Mutating a nanobody against a DeoR-like helix-turn-helix domain

The target, a DeoR-like helix-turn-helix domain-containing protein from Bacillaceae: MSYPSETMLNRIKDIYLYLYENGSATTSELSEQFGLSDRTIQRDINVLQYNGLVESCRKGEWTTTDKKVKIPKNI

The starting nanobody: QVQLVESGGGVVQAGGSLRLSCAASGSSFRILKMAWYRQAPGNVRRLVAAIFEYQPGPNYEDSVRGRFTISRDNAENTVSLQMNSLKPEDTAIYYCNVFSRNGEAGKWEDSWGQGTQVTVSS

The predicted pose of the binder on its target:
């Protein structure tokens, strides 16, 4: 396992915050807004999902769970 | 709130060039995306070119790759689009788009300019 880059960690946090603030988003919406491939978005989502932070609300659409986390406001 | 000031549109002959510019200003924001979109008559607004924080280089629509160059001045928060070898099918309203995070409020902002007309005559 390689260590995530600072950019990768900030990206994953930004995706989480985007989902939290917007309620939900599809993989395609995340890809467009962040300028990342569907593969990269899905990888980042898998990290969040593994940690119980996001879940699929319907096929290809993601939302945050009720799990409470401390996310710094400024990035 | 991010404020956007666009410039550079106009009428040009096919094969000509134009340079669009968009300056983003405001307090306490971090820019994730600076982009140009365009909307031709009867069509939906579509991405032309973008600079993203999380990508090493610009992203371009296939039809403009090699002809258009997007650039960003980080000190001035300005995004420009150099459009060379213009074709009639490039005729559209071009919109500046800035996606940013407000540091004070902690919210994403998706800001759009008013649009600037580019008309390429044959």
């Amino acid at each position: 396992m390689s260590y995530p880059s600072e950019t990768m960690l900030n990206r994953i946090k930004d995706i989480y915050l985007y989902l939290y603030e917007n309620g939900s988003a599809t993989t395609s919406e995340l890809s467009e807004q962040f300028g990342l491939s569907d593969r990269t978005i899905q990888r980042d989502i898998n990290v969040l999902q593994y940690n119980g932070l996001v879940e699929s609300c319907r096929k290809g659409e993601w939302t945050t769970t009720d799990k409470k986390v401390k996310i710094p406001k400024n990035i | 709130q991010v404020q956007l000031v666009e410039s550079g549109g106009g009428v040009v002959q096919a094969g000509g060039s134009l340079r669009l510019s968009c300056a983003a200003s405001g307090s306490s924001f971090r820019i994730l995306k600076m982009a140009w979109y365009r909307q031709a008559p009867g069509n939906v607004r579509r991405l032309v070119a973008a600079i993203f924080e999380y990508q090493p280089g610009p992203n371009y629509e296939d039809s403009v790759r090699g002809r258009f160059t997007i650039s960003r001045d980080n000190a001035e928060n300005t995004v420009s689009l150099q459009m060379n070898s213009l074709k009639p099918e490039d005729t559209a309203i071009y919109y500046c788009n800035v996606f940013s995070r407000n540091g004070e409020a902690g919210k994403w902002e998706d800001s759009w300019g008013q649009g600037t007309q580019v008309t390429v005559s044959s």

The site is a mostly helical patch on the target, with acidic D14 and E21 beside L17, Y18 and F34. The binder's R30 and R101 form salt bridges to target D14 and E21, respectively, while its F52, Y54, F99 and W108 provide aromatic packing. All structures and binding outcomes here are computed, not measured. Numbering is sequential along each chain, without an antibody scheme. Every mutation is in the binder, and each step is compared with the working design, the best one so far.

The first step tests A105G with K107H, both in CDR3, and the predicted result is a gain over the starting design. Position 105 makes no steady contact either way, and 107 only grazes target E21. Elsewhere, binder W108 picks up target F34 and a hydrogen bond to the D14 backbone, while binder Y54 stops packing on target N10. The loop may settle differently, but neither mutation can be credited alone. Both carry forward.

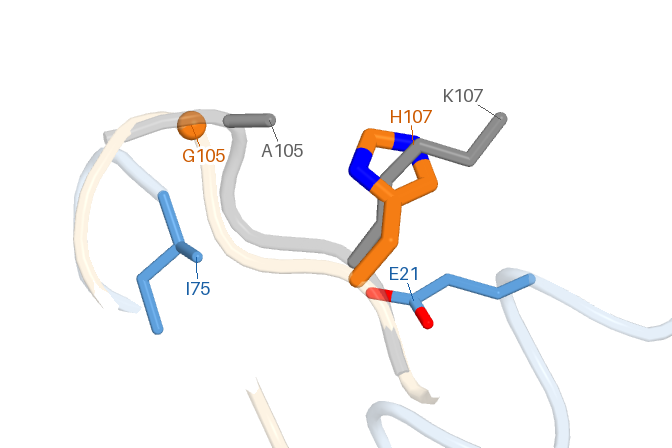
A105G and K107H near target E21 and I75, with old side chains gray, new ones orange and target residues blue. Each close-up shows one of several predicted models, with close polar atoms joined by dashes; the discussion ignores those that don't recur across predictions.

Introducing G103L into CDR3 raises predicted affinity. Glycine has no steady contact, whereas leucine rests against N74 and I75 at the target's C-terminal tail. Binder R30 and R101 also gain hydrogen bonds to the tail's backbone, though binder W108 gives up its new contacts and K33 loses its bond to target Q33. A hydrophobic side chain plausibly holds the tail within the arginines' reach. G103L is kept.

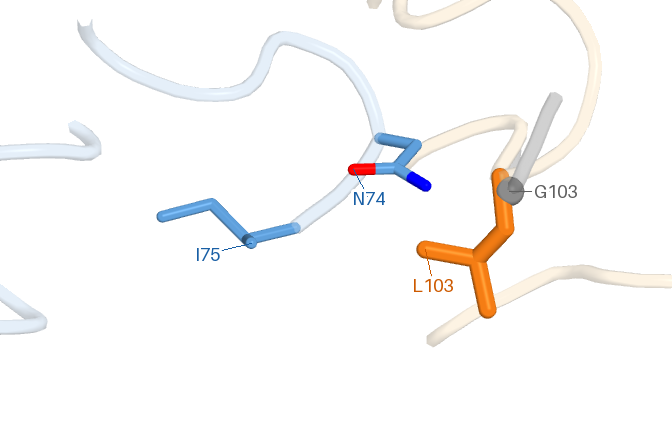
G103L with target N74 and I75.

Next comes R30K in CDR1 with N102D in CDR3, and modelled binding is far weaker. Before the change, R30 bonds to target D14 and the I75 backbone, and N102 brushes target K73. The variant has no reliable placement, so I can't trace the loss to either mutation.

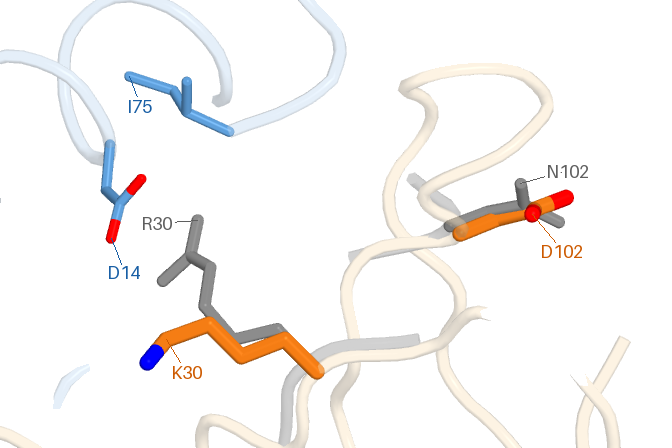
R30K and N102D laid onto the earlier pose, with target D14 and I75.

The predicted effect of L103N is that binding gets weaker. Asparagine only skims target N74 and leaves I75, and both binder arginines lose their bonds to the tail. Since asparagine is about leucine's size but polar, this suggests that hydrophobic character matters here.

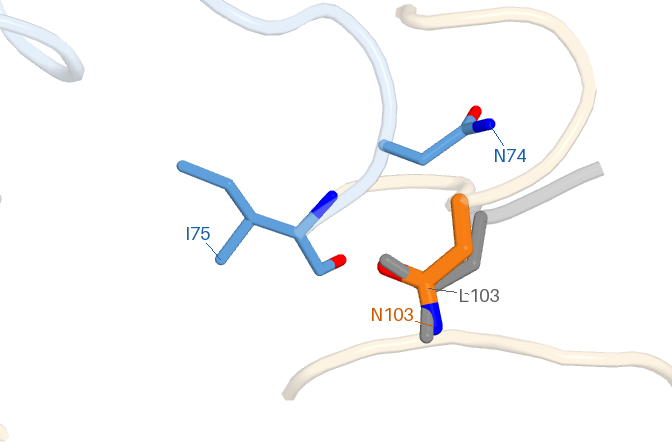
L103N with target N74 and I75.

Between the working design and the R30F variant, the predicted better binder is the working design, by a long way. No dependable pose emerges. Phenylalanine can supply neither the salt bridge to target D14 nor the side-chain hydrogen bond to I75, which probably explains the loss.

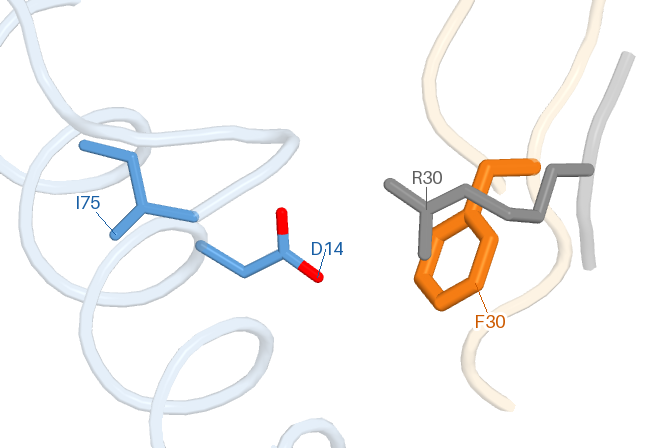
R30F with target D14 and I75.

With K33R in CDR1, the binder is expected to bind less avidly. In the working design, this lysine lightly touches target E32 and Q33; arginine touches only Q33. Binder R101 loses its bond to the target K73 backbone, although binder E53 also ends its like-charge approach to target D14. These small shifts offer no clear explanation.

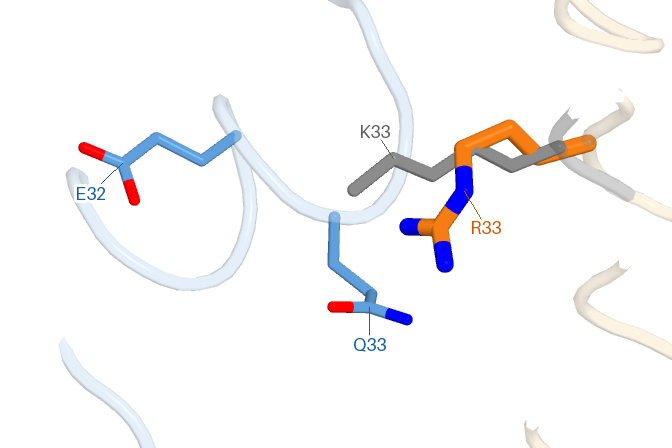
K33R with target E32 and Q33.

For R30K combined with W108F in CDR3, the computed result is parity. K30 keeps the salt bridge to target D14, but loses I75 and sits near the like charge of target K13. F108 lies against target L17, Y18 and E21, without tryptophan's D14 packing or backbone bond to E21. Binder R101 swaps its salt bridge from target E21 to D14, and binder L32 leaves target F34. The working design stays as it is.

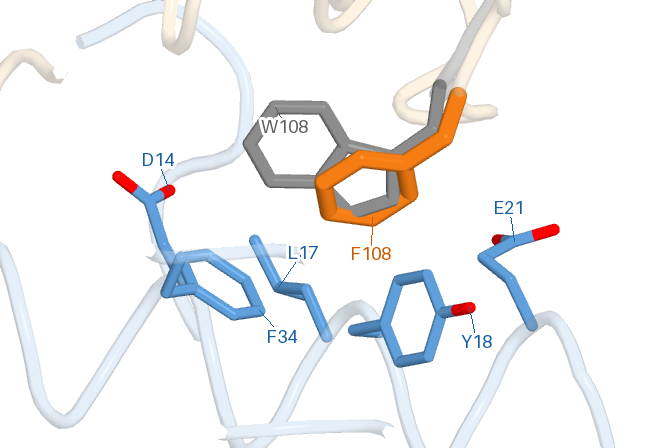
W108F with target D14, L17, Y18, E21 and F34.

Introducing W108F alone raises predicted affinity. Phenylalanine retains tryptophan's packing on target D14 and Y18 and its backbone bond to E21, and adds packing on L17 and E21. Binder K33 and D110 gain hydrogen bonds to target Q33, and framework Y37 gains one to target E32, while binder L103 lets go of target N74. The smaller ring seems to seat better against the helix. W108F is kept, and the comparison implies that R30K cancels its benefit in the previous step.

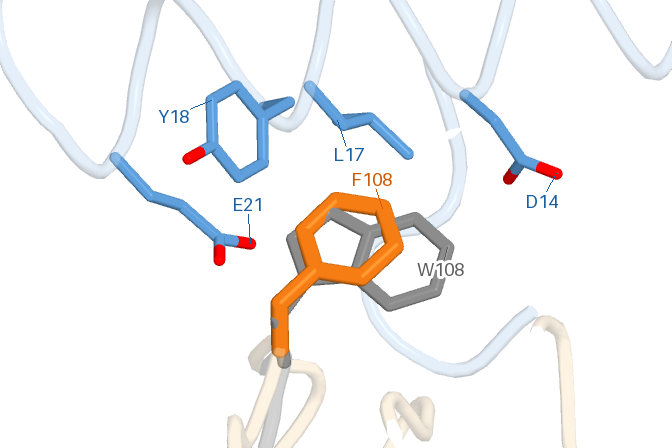
W108F with target D14, L17, Y18 and E21.

When E53R in CDR2 and H107N are assessed together, predicted binding is much weaker. Replacing E53 looks attractive because it lies near the like charge of target D14, but arginine finds no steady partner. N107 still grazes target E21 and no longer reaches K73. Binder L32 loses target D14 and F34, and binder Y37 loses its bond to target E32. Either mutation could be responsible.

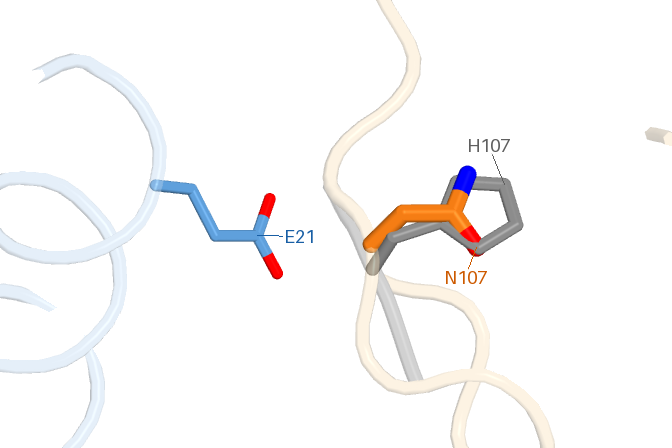
H107N with target E21.

The expected effect of F52I in CDR2 is that binding gets far weaker. The phenylalanine covers target Q33, F34 and G35, where a helix runs into a loop, and isoleucine reaches only G35. Hydrogen bonds from binder K33, Y37 and Y54 also disappear. Hydrophobicity alone seems insufficient, and the broad ring may brace the neighboring contacts.

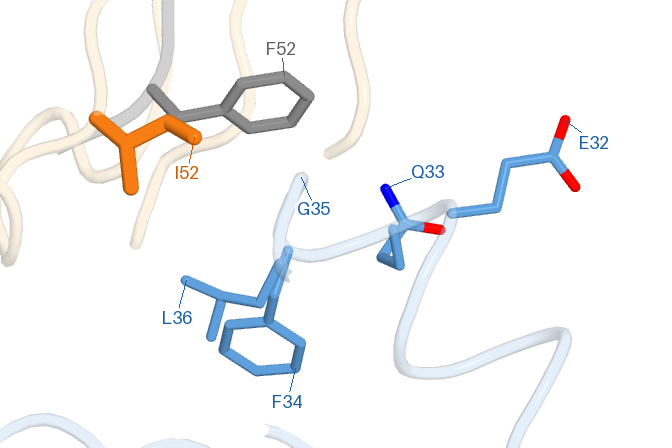
F52I with target E32, Q33, F34, G35 and L36.

Of the working design and a variant with L32N in CDR1 plus F52R, the predictions strongly favor the working design. The variant cannot be placed with confidence. Binder L32 and F52 both pack against target F34, so making both polar plausibly strips its nonpolar cover, though their shares of the loss are unknown.

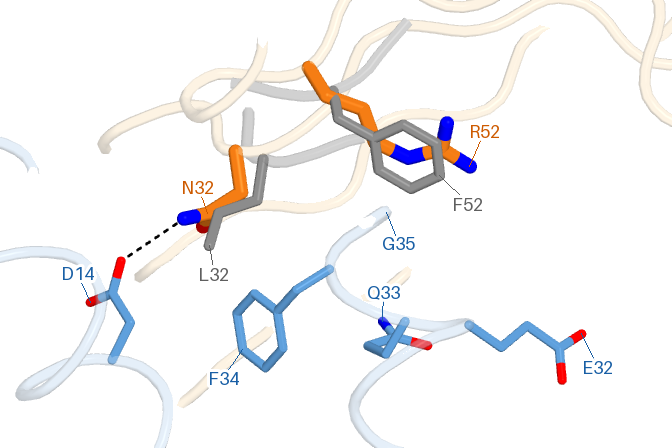
L32N and F52R with target D14, E32, Q33, F34 and G35.

With F99R and G106N, both in CDR3, the binder is predicted to hold the target less well. F99 packs on target Y18, Q33 and F34; arginine keeps only Q33, adding a bond to its backbone. N106 settles against target L17, where glycine only brushes E21 and the tail. Binder L32 loses its packing too. Lost aromatic contact is a reasonable suspect, but it is not isolated.

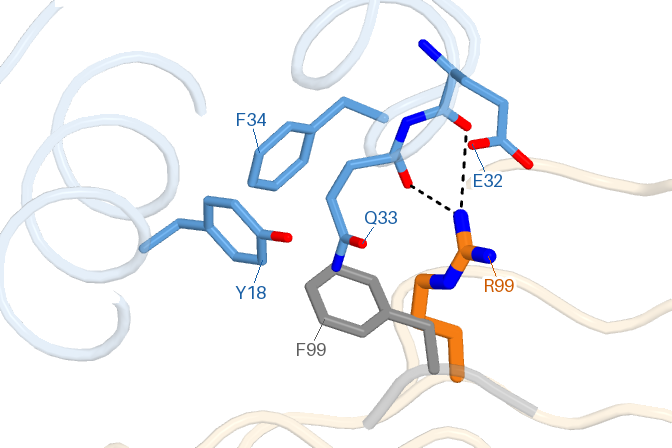
F99R with target Y18, E32, Q33 and F34.

For R101I in CDR3, the computed result is a large loss. The arginine links two parts of the site, pairing with target E21 and bonding to the backbone of K73 and I75. An isoleucine side chain can do neither job, which may be why no convincing pose is found.

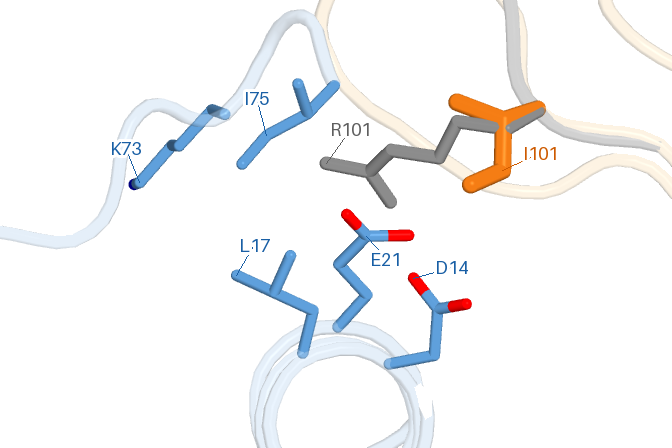
R101I laid onto the earlier pose, with target D14, L17, E21, K73 and I75.

Introducing N59D into CDR2 sharply lowers predicted affinity. N59 has no steady target contact and the variant has no trustworthy pose, so the contacts don't explain this. Extra negative charge facing an acidic site is only a guess.

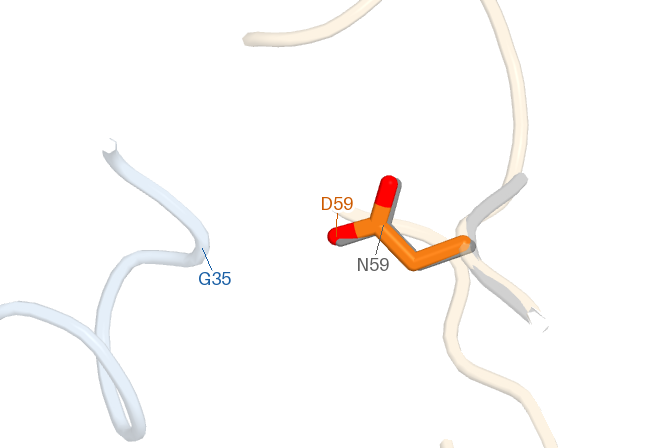
N59D laid onto the earlier pose, with target G35.

L103Y and F108H are assessed as a pair, and modelled binding is weaker. Tyrosine loses leucine's hold on target I75. Histidine keeps most of phenylalanine's packing and adds hydrogen bonds to target D14 and E21. Those extra bonds do not bring the pair out ahead, though histidine's own effect is unknown.

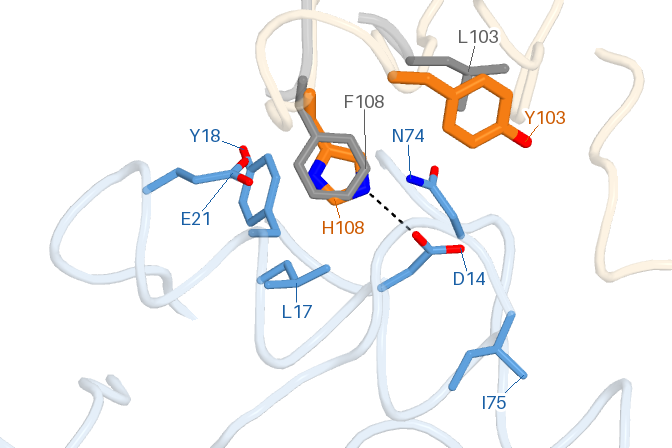
L103Y and F108H with target D14, L17, Y18, E21, N74 and I75.

The predicted effect of K33E with L103Q is that binding gets much weaker, and the pose becomes uncertain. The lysine that bonds to target Q33 turns into an acid near target E32, and the leucine on target I75 turns polar. Either could hurt.

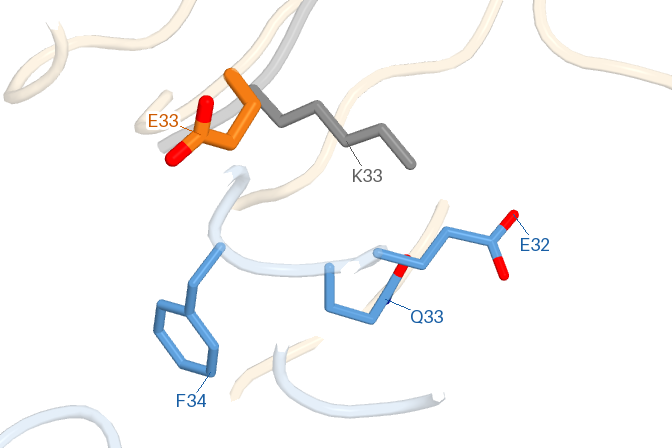
K33E laid onto the earlier pose, with target E32, Q33 and F34.

Between F99P and the working design, the computed advantage lies heavily with the working design. No credible pose is found. Proline removes the ring that meets target Y18, Q33 and F34, and may also distort the base of CDR3.

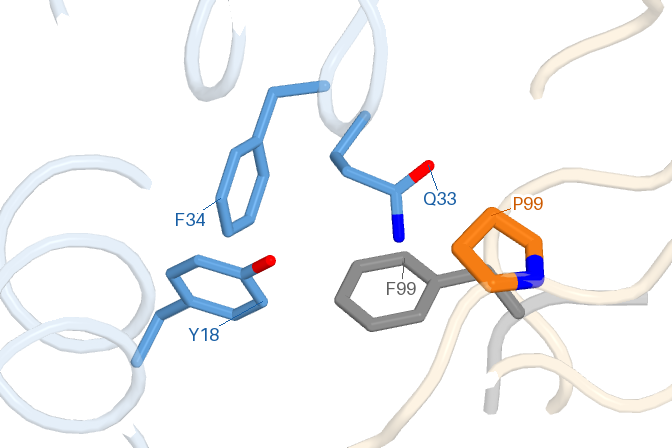
F99P laid onto the earlier pose, with target Y18, Q33 and F34.

With G106E, the binder is expected to bind about as before. Glycine skims target E21, K73 and N74, and glutamate skims only E21. The position appears peripheral enough to tolerate an acid, and the mutation is not adopted.

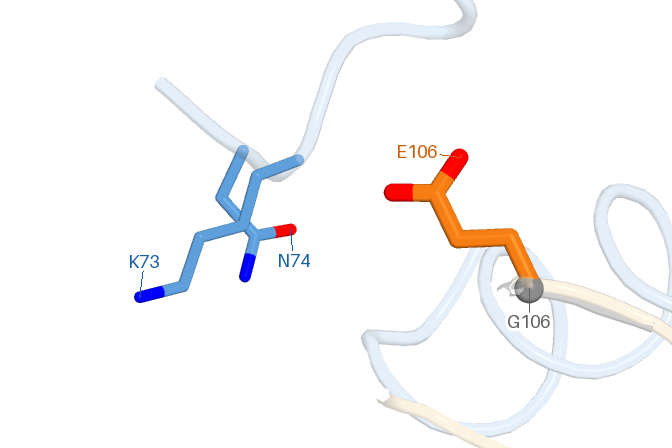
G106E with target K73 and N74.

For K33L with Y54K in CDR2, the predicted result is a large loss. Y54 normally packs on target T7, N10, R11, D14 and F34, and hydrogen-bonds to D14 and the N10 backbone. The variant adopts a different pose, with K54 against target N51 and L33 on target L9 instead of Q33. Losing such a well-connected tyrosine could explain that, but K33L may contribute.

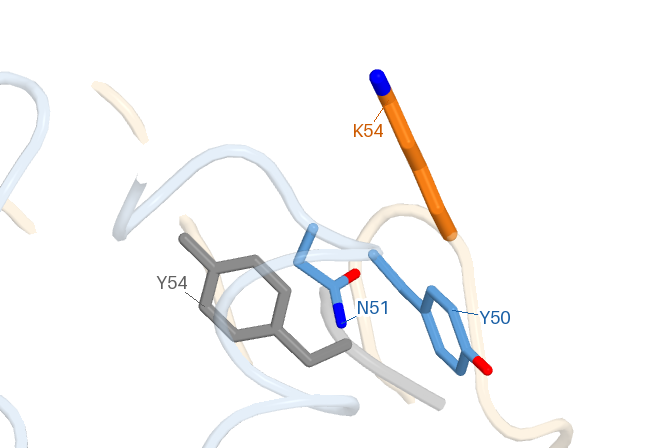
Y54K, with the old binder laid onto the new pose, beside target Y50 and N51.

The best design overall carries G103L, A105G, K107H and W108F, all in CDR3. It has a confidently modelled interface and is predicted to bind far better than the start.

Its sequence: QVQLVESGGGVVQAGGSLRLSCAASGSSFRILKMAWYRQAPGNVRRLVAAIFEYQPGPNYEDSVRGRFTISRDNAENTVSLQMNSLKPEDTAIYYCNVFSRNLEGGHFEDSWGQGTQVTVSS

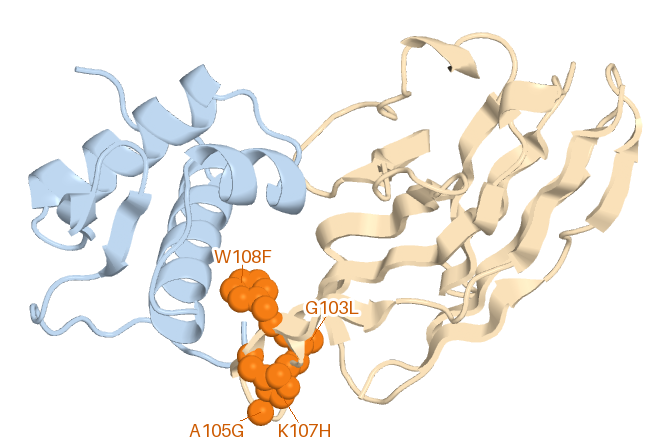
The final complex, with the target pale blue, the binder pale orange and side chains that differ from the start as orange spheres.

For this target, the predictions favor arginines at binder positions 30 and 101, which pair with target D14 and E21, with 101 also bonding to the tail's backbone. They favor leucine at 103 against target I75, and phenylalanine over tryptophan at 108 against the helix carrying L17 and Y18. Phenylalanines at 52 and 99 cover target Q33 and F34. Binder L32 and Y54 also pack extensively enough to be worth retaining, although neither is tested alone, and lysine is preferred to arginine at 33.

The predictions argue against hydrophobic replacements for the two arginines, against isoleucine at 52 or proline at 99, and against a small polar residue at 103. Position 106 accepts an acid, but position 59 does not, so a lack of steady contacts is no guarantee that a position is free to change.